A proline stands at the start of a helix in the target, YhcF, a GntR-family transcriptional regulator from the Terrabacteria group. Around it lies the site approached by a 90-residue minibinder. Every structure and every effect on binding here is computed by a prediction model, not measured.

Target sequence: MIDDAKPLFTQIAEKVEDSILNGTLPELSRAPSTNELASFYSINPATAAKGINRLVDKGVLEKRRGIGMFVTEGARALLINEHRTTFSENFISPLLGEANRLGLGSKDVIALIEERSRELHLTTALDPTAAKG

Starting binder: GKYDFEFEFPYESYDEEEGTGVIEALAKVGEKVIFFYYDFSTKILTVRIYPDEESTESKVYKFKLTKEEEEEAMENLEEFVEEILEEVLQ

Computed backbone of the complex, before any changes:
Amino acid sequence: MIDDAKPLFTQIAEKVEDSILNGTLPELSRAPSTNELASFYSINPATAAKGINRLVDKGVLEKRRGIGMFVTEGARALLINEHRTTFSENFISPLLGEANRLGLGSKDVIALIEERSRELHLTTALDPTAAKG
Amino acid sequence: GKYDFEFEFPYESYDEEEGTGVIEALAKVGEKVIFFYYDFSTKILTVRIYPDEESTESKVYKFKLTKEEEEEAMENLEEFVEEILEEVLQ
Repeated sequence: MIDDAKPLFTQIAEKVEDSILNGTLPELSRAPSTNELASFYSINPATAAKGINRLVDKGVLEKRRGIGMFVTEGARALLINEHRTTFSENFISPLLGEANRLGLGSKDVIALIEERSRELHLTTALDPTAAKG
Repeated sequence: GKYDFEFEFPYESYDEEEGTGVIEALAKVGEKVIFFYYDFSTKILTVRIYPDEESTESKVYKFKLTKEEEEEAMENLEEFVEEILEEVLQ
């Protein structure tokens, strides 16, 4: 039911984007064809085509006349910038909404983030001098 | 053409010098989705007919093309597709 909240072609486009972001689909390499996507995800080829078209419209993929569809140079940076632009809306707002429901204040939320970040071997600080040694 | 259809993202990965690759085309005829897949290596054209854009099941037809048929398709893909549709939808 959760995946029913977005059109299927949007979800297909997002899966291709994830492959670009994690490096399994390099920039300037050939993108999956409509048939390959439809077969791999067991979906209608019209849905796969709509997903591909969304990526072309965003400048993440490009058609090269007579030789196919390719990941554009700079596609990864474009996707990262897009995700940064929407990060607060997509992740921080829901976080704060749930925190409000549970009676957690800003200090509580920040402490939890720092604790979780250490557990996942992540850091919330960009400044190396914040390290405790 | 004879059918009111449009190509909704024709895709090609054909290497003319190698004679390899594939051509894919998508057409919509009424509510039906017709997917064409042609493999230059095997010269087999696969045509899948879905009842609508949400169906995952299709009727599948396969045609082995002669060199002459392949050349005709490459000269005018839309006309070639219309000819196949007339055979499959009769």

Each variant is made from, and compared with, the best design so far, called the template. Changes are always in the binder.

Problem. Phe9 has no steady contact, Phe35 rests on the target's Thr34, Asn35 and Pro45, and Glu53 touches its Asn44 and Ala46 and forms a salt bridge with its Lys50. Does p.Phe9Leu + p.Phe35Leu + p.Glu53Tyr weaken or strengthen predicted binding?

Solution. It weakens it greatly, leaving no reliable bound arrangement. Leucine offers less surface than phenylalanine, and tyrosine cannot form a salt bridge; either may matter.

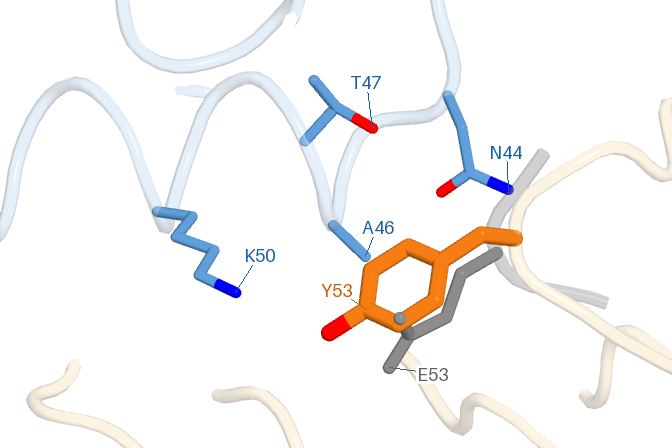
p.Glu53Tyr beside the target's Asn44, Ala46 and Lys50, with the old side chain gray, the new one orange and target residues blue. Dashes in these pictures mark polar contacts in a single prediction; some don't hold up in repeat predictions, and the text doesn't count them.

Problem. Tyr11, on the second strand, hydrogen-bonds to the target's Arg30 and lies against its Ser33 and Gly68. Phe35 covers the target's Pro45. After p.Tyr11Asp + p.Phe35Tyr, does predicted binding go down?

Solution. Yes, steeply, and the model cannot place the binder with confidence. Aspartate probably cannot replace the ring's reach and packing, while the added hydroxyl at position 35 may crowd the interface.

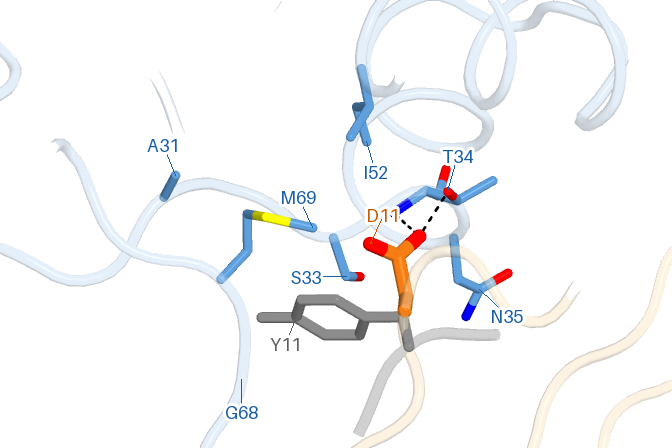
p.Tyr11Asp near the target's Ser33, Gly68 and Met69.

Problem. Ser13 grazes the target's Ile67 and Gly68, while Phe35 and Tyr37, on the fourth strand, both lean on its Asn35. Is p.Ser13Leu + p.Phe35Tyr + p.Tyr37Gln bad news for predicted binding?

Solution. Yes, very bad: no dependable complex emerges. Altering both neighbouring rings may spoil the surface that receives the target's Asn35, though the bulkier leucine could also contribute.

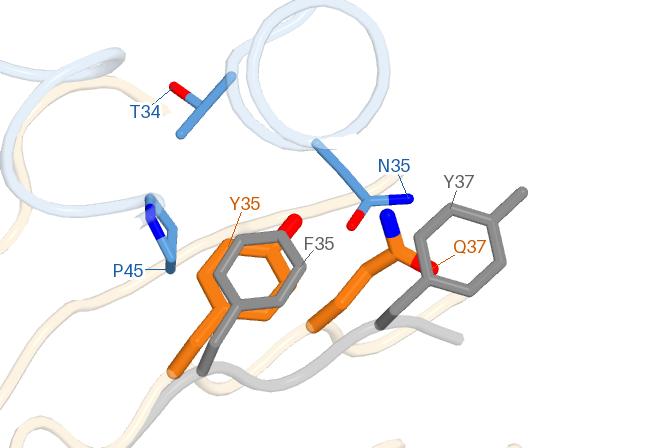
p.Phe35Tyr + p.Tyr37Gln with the target's Thr34, Asn35 and Pro45.

Problem. Glu24, on the third strand, hydrogen-bonds to the target's Ser33 and to the backbone of its Thr34 and Asn35. Glu54, in a loop, only brushes the target's Asn44. Does p.Glu24Ile + p.Glu54Arg leave predicted affinity intact?

Solution. No, it drops sharply, and the docking becomes uncertain. Carboxylates suit the exposed backbone NH groups at the start of a helix, and isoleucine cannot accept those bonds. That seems a likelier cause than the charge reversal.

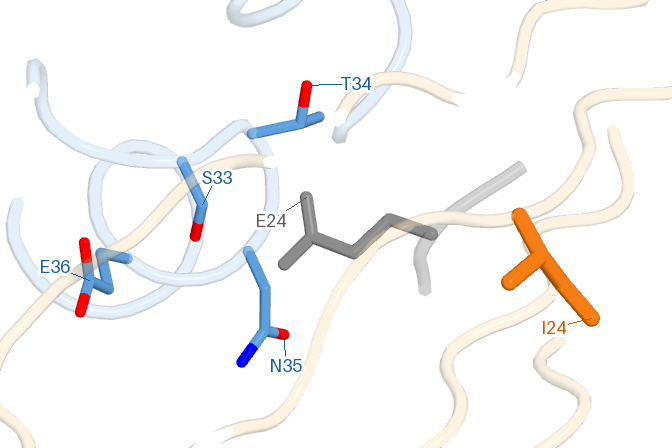
p.Glu24Ile, overlaid on the template's pose, by the target's Ser33, Thr34 and Asn35.

Problem. Phe9 sits in a loop without a steady partner, while Glu24 and Phe35 both meet the target's Thr34 and Asn35. Does p.Phe9Leu + p.Glu24Gln + p.Phe35Tyr weaken or strengthen modelled binding?

Solution. It weakens it severely, with no credible placement. Glutamine keeps glutamate's length but loses its charge and one acceptor oxygen. This may matter, although the accompanying changes prevent a clean test.

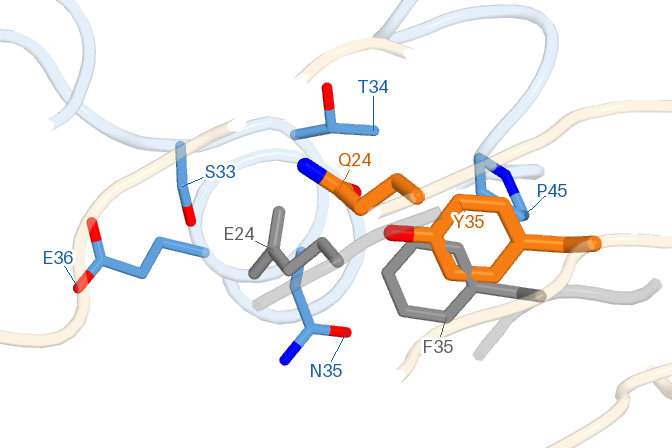
p.Glu24Gln + p.Phe35Tyr facing the target's Ser33, Thr34, Asn35 and Pro45.

Problem. Phe9 holds nothing steadily, and Ser13 skims the target's Ile67 and Gly68. Does predicted binding fall after p.Phe9Arg + p.Ser13Gly?

Solution. Yes, it falls. Arg9 finds no steady partner, Gly13 just reaches the target's Ile67, and Glu24 loses its bond to the backbone of the target's Thr34. Flexible glycine may loosen the second strand, but the contacts do not show which change is responsible.

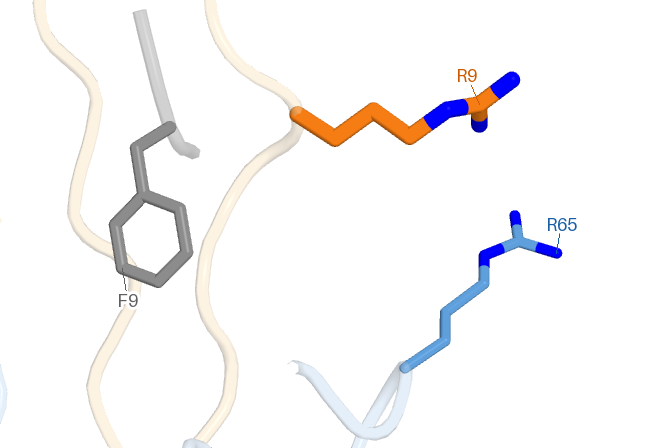
p.Phe9Arg near the target's Arg65, with the old binder overlaid on the new pose.

Problem. Glu12 makes a backbone-to-backbone hydrogen bond with the target's Gly68, and Phe35 sits against its Thr34, Asn35 and Pro45. Is p.Glu12Lys + p.Phe35Tyr bad news for computed binding?

Solution. Yes, the loss is large, and no trustworthy complex remains. Lysine could keep the backbone bond, but brings positive charge toward the target's Arg65. Repulsion is plausible, as is a poor fit of Tyr35.

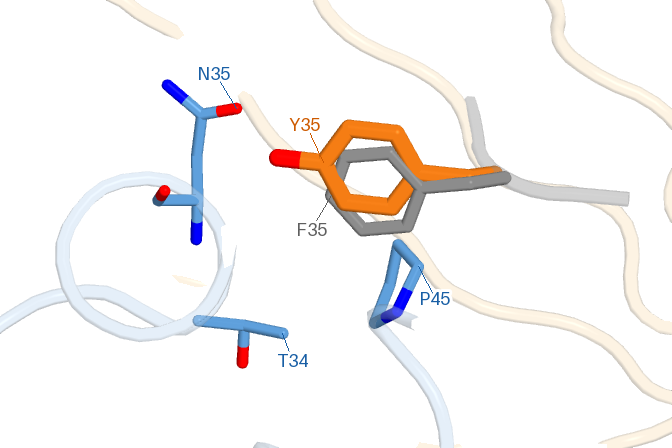
p.Phe35Tyr against the target's Thr34, Asn35 and Pro45.

Problem. Tyr14 hardly reaches the target's Gly66, whereas Glu24 bonds to its Ser33, Thr34 and Asn35, with Phe35 packed alongside. Does p.Tyr14Lys + p.Glu24Tyr + p.Phe35Tyr leave predicted affinity intact?

Solution. No, it drops heavily, and the binder's position is unresolved. A bulky neutral ring at position 24 is probably a poor substitute for a carboxylate, though its effect is not isolated.

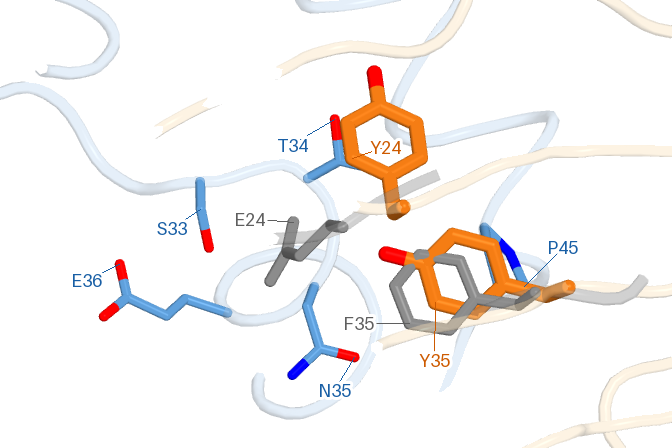
p.Glu24Tyr + p.Phe35Tyr beside the target's Ser33, Thr34, Asn35 and Pro45.

Problem. Glu24 bonds to the target's Ser33, Thr34 and Asn35, and the backbone of Ser55 bonds to its Asn44. Does p.Glu24Asn + p.Ser55Thr weaken or strengthen predicted binding?

Solution. It weakens it markedly, with no convincing docking. Threonine retains the backbone groups, so suspicion falls mainly on asparagine, which is polar but shorter than glutamate and uncharged.

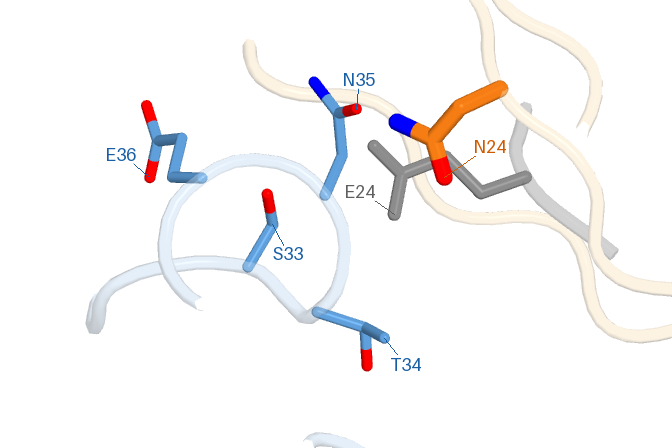
p.Glu24Asn next to the target's Ser33, Thr34 and Asn35.

Problem. Glu12 pairs its backbone with the target's Gly68, and Phe35 presses on its Thr34, Asn35 and Pro45. Does modelled binding go down with p.Glu12Met + p.Phe35Met?

Solution. Yes, it goes down. Met35 keeps the ring's partners, and Phe9 now meets the target's Ala49, but Met12 merely grazes its Gly66 and Ile67. Tyr11 leaves the target's Ser33, and Glu24 loses its bonds to the target's backbone. Methionine seems able to fill the space at position 35, yet together the changes apparently disturb the surrounding fit.

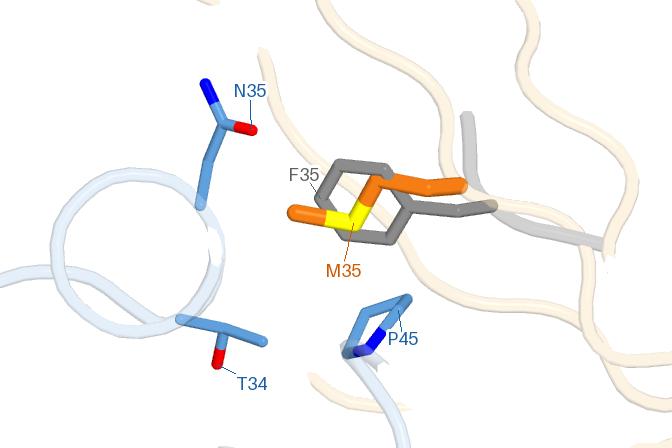
p.Phe35Met with the target's Thr34, Asn35 and Pro45.

Problem. Glu8, on the first strand, brushes the target's Ala49 and Asn53. Tyr50, on the fifth, lies on its Asn44 and Pro45. Is p.Glu8Asp + p.Tyr50Lys bad news for predicted binding?

Solution. Yes, very bad, and no reliable pose is found. Aromatic rings pack well against proline, so replacing one with flexible, charged lysine probably costs more than shortening a peripheral acid.

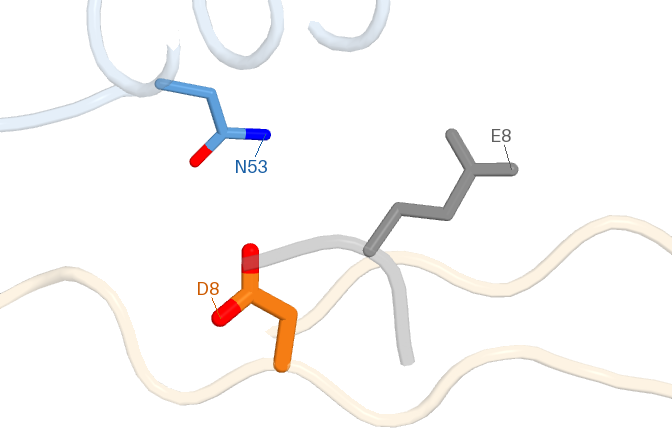
p.Glu8Asp, overlaid on the template's pose, near the target's Asn53.

Problem. Phe35 contacts the target's Thr34, Asn35 and Pro45, and Asp52 bonds through its backbone to the target's Asn44. Does p.Phe35Tyr + p.Asp52Ser leave computed affinity intact?

Solution. No, it plunges, and the complex is again uncertain. Serine could keep the backbone bond, although it might reshape the loop. Every variant with Tyr35 has fared this way, suggesting that the hydroxyl fits badly, but that change is never made alone.

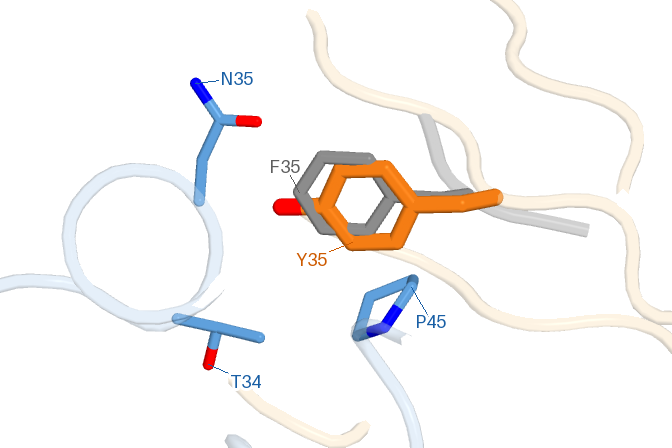
p.Phe35Tyr by the target's Thr34, Asn35 and Pro45.

Problem. Glu24 supplies hydrogen bonds, and Phe35 supplies packing, at the target's Thr34 and Asn35. Does p.Glu24Ala + p.Phe35Asp weaken or strengthen predicted binding?

Solution. It weakens it drastically, with no settled placement. Alanine removes the acceptors, and aspartate puts charge where a nonpolar ring lay. An acid at position 35 apparently cannot stand in for the one at 24.

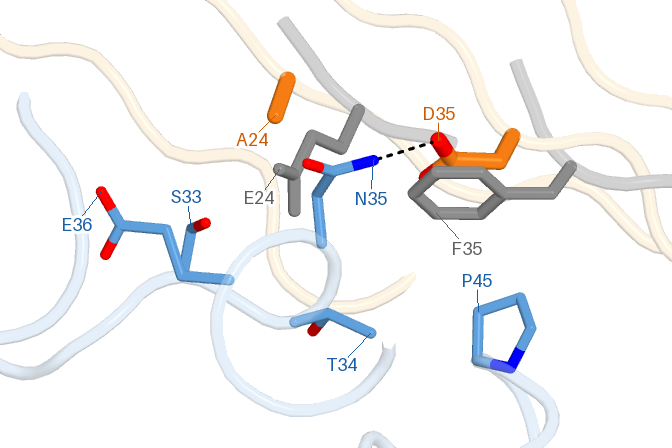
p.Glu24Ala + p.Phe35Asp opposite the target's Ser33, Thr34, Asn35 and Pro45.

Problem. Glu8 lightly touches the target's Ala49 and Asn53, Pro10 skims its Lys63, and Glu24 bonds to its Ser33, Thr34 and Asn35. Does predicted binding decline after p.Glu8Arg + p.Pro10Met + p.Glu24Leu?

Solution. Yes, by a wide margin, and no credible complex forms. Leucine's side chain cannot hydrogen-bond, a likely cause, while losing proline may also loosen the loop.

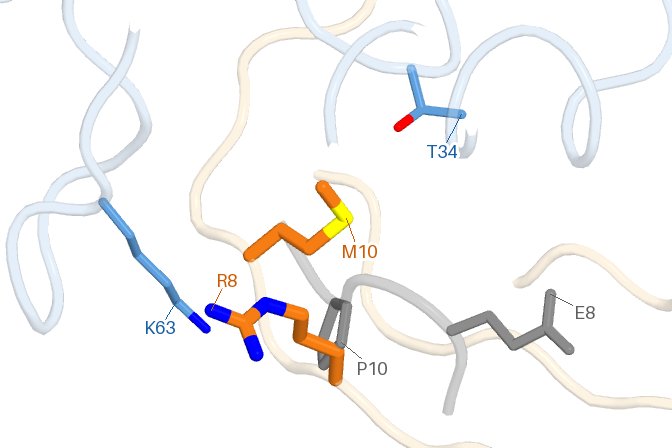
p.Glu8Arg + p.Pro10Met, overlaid on the template's pose, with the target's Thr34 and Lys63.

Problem. Val81 and Glu87 lie in the binder's second helix, and neither has a steady contact with the target. Is p.Val81Ile + p.Glu87Ile bad news for predicted binding?

Solution. No, it is very good news, and this variant becomes the template. Neither isoleucine steadily touches the target, yet Glu12 gains a salt bridge with the target's Arg65, and Ser13 bonds to its Arg30 and the backbone of its Ile67. Better packing within the binder might steady the second strand, but the contacts do not explain this distant effect.

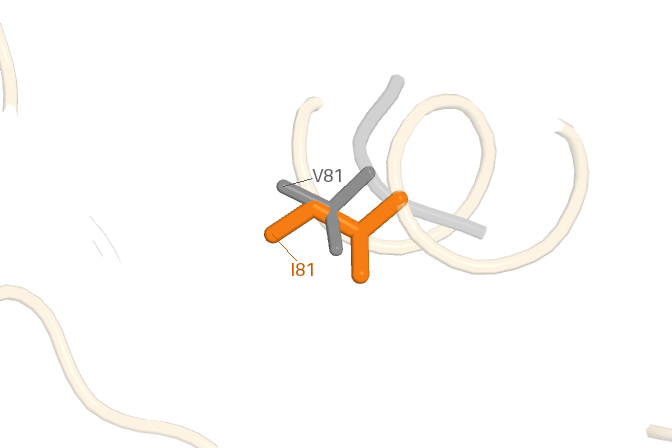
p.Val81Ile, with no target residue close enough to be drawn.

Problem. In the new template, Tyr11 bonds to the target's Arg30 and rests on its Ser33, Gly68 and Met69. Glu24 keeps its hydrogen bonds to the target's Ser33, Thr34 and Asn35. Does p.Tyr11Lys + p.Glu24Ile leave predicted affinity intact?

Solution. No, it drops steeply, with no dependable docking. Lysine removes the ring and may repel the target's Arg30, while isoleucine removes the carboxylate. Either could account for the loss.

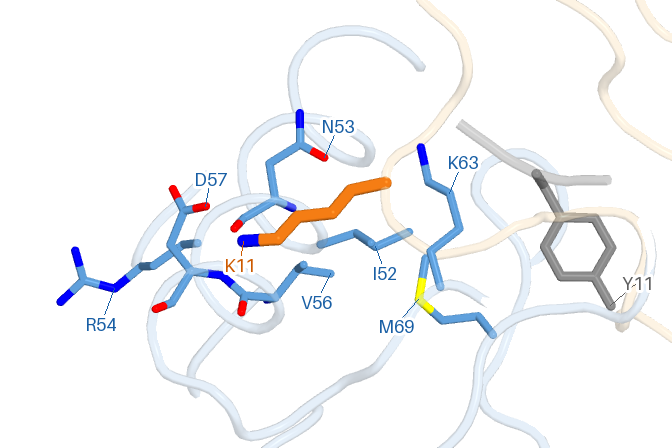
p.Tyr11Lys, overlaid on the template's pose, with the target's Ile52, Lys63 and Met69.

Problem. Glu12 forms a salt bridge with the target's Arg65 and backbone bonds with its Gly66, Ile67 and Gly68. Ser13 bonds to the target's Arg30 and Ile67, and Lys28 sits near its like-charged Lys50. Does p.Glu12Asp + p.Ser13Ala + p.Lys28Trp weaken or strengthen modelled binding?

Solution. It strengthens it, and this variant becomes the template. Asp12 keeps the backbone pairing, trades the salt bridge for packing on the target's Arg65, and adds a bond to the backbone of its Gly66. Ala13 gives up serine's bonds and rests on the target's Ile67, Trp28 grazes its Ala46, and Phe35 leaves its Thr34. A snugger strand and relief of charge repulsion may both help; no change earns the credit alone.

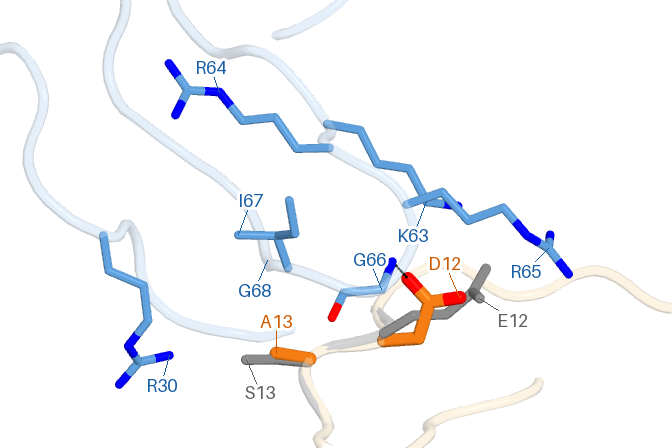
p.Glu12Asp + p.Ser13Ala with the target's Arg30, Arg65, Gly66, Ile67 and Gly68.

Problem. Glu8 brushes the target's Ala49 and Asn53, Tyr14 pairs its backbone with the target's Gly66, and Phe35 covers its Asn35 and Pro45. Does predicted binding go down after p.Glu8Gln + p.Tyr14Pro + p.Phe35Glu?

Solution. Yes, a long way, and the binder shifts. Gln8 grazes the target's Thr34, and Glu35 keeps the ring's partners while bonding to the target's Asn35, but Pro14 has no steady contact. Phe9, Pro10 and Tyr11 lose contacts with the target's Lys63, Thr34 and Met69, respectively. Proline lacks a backbone NH and probably breaks the strand pairing, though the new charge at position 35 may also cost.

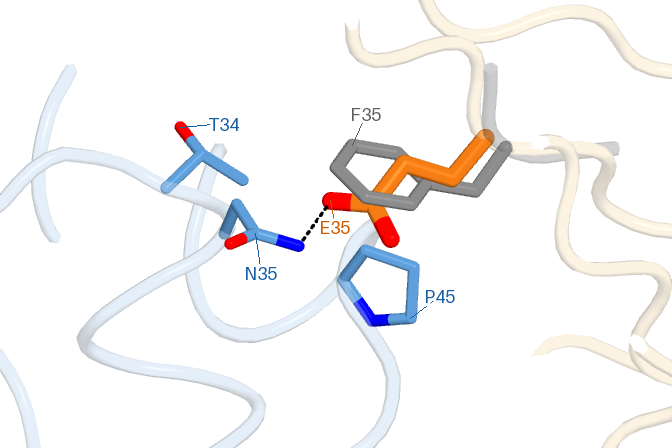
p.Phe35Glu against the target's Thr34, Asn35 and Pro45.

The best design carries p.Glu12Asp + p.Ser13Ala + p.Lys28Trp + p.Val81Ile + p.Glu87Ile. It is predicted to bind far better than the start, with a confidently modelled interface.

Final binder: GKYDFEFEFPYDAYDEEEGTGVIEALAWVGEKVIFFYYDFSTKILTVRIYPDEESTESKVYKFKLTKEEEEEAMENLEEFIEEILEIVLQ

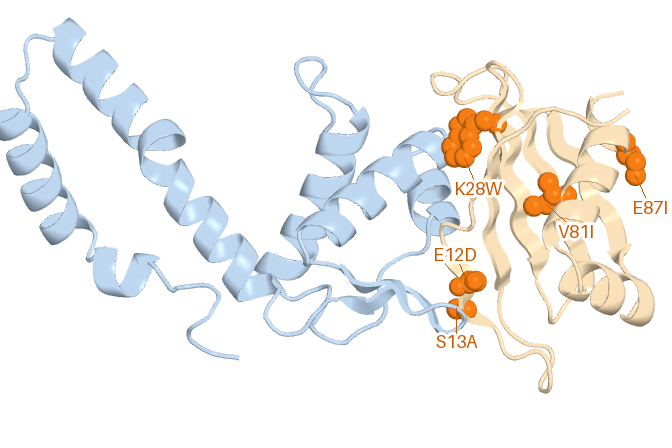
The whole final complex, with the target pale blue, the binder pale orange and the side chains that differ from the start as orange spheres.

The predictions favor a glutamate at binder position 24, bonding to the target's Ser33 and the backbone of its Thr34 and Asn35. Beside it they favor a nonpolar and aromatic surface, made of Leu26, Val33, Phe35, Tyr37 and Tyr50, over the target's Asn35, Pro45 and Ala46. The binder's loop offers the backbone of Asp52, Glu53 and Ser55 to the target's Asn44, with Glu53 also pairing with its Lys50.

Along the target's Arg65 to Gly68, the predictions favor an unbroken strand with tyrosine at binder position 11, an acid at 12 and a small residue such as alanine at 13. Isoleucines at 81 and 87 appear to help indirectly. Since changes always come in groups, the cautions are inferences: avoid replacing Glu24, putting a hydroxyl or charge at 35, stripping the rings from 11 or 50, interrupting the strand with glycine or proline, or facing the target's arginines and lysines with positive charge.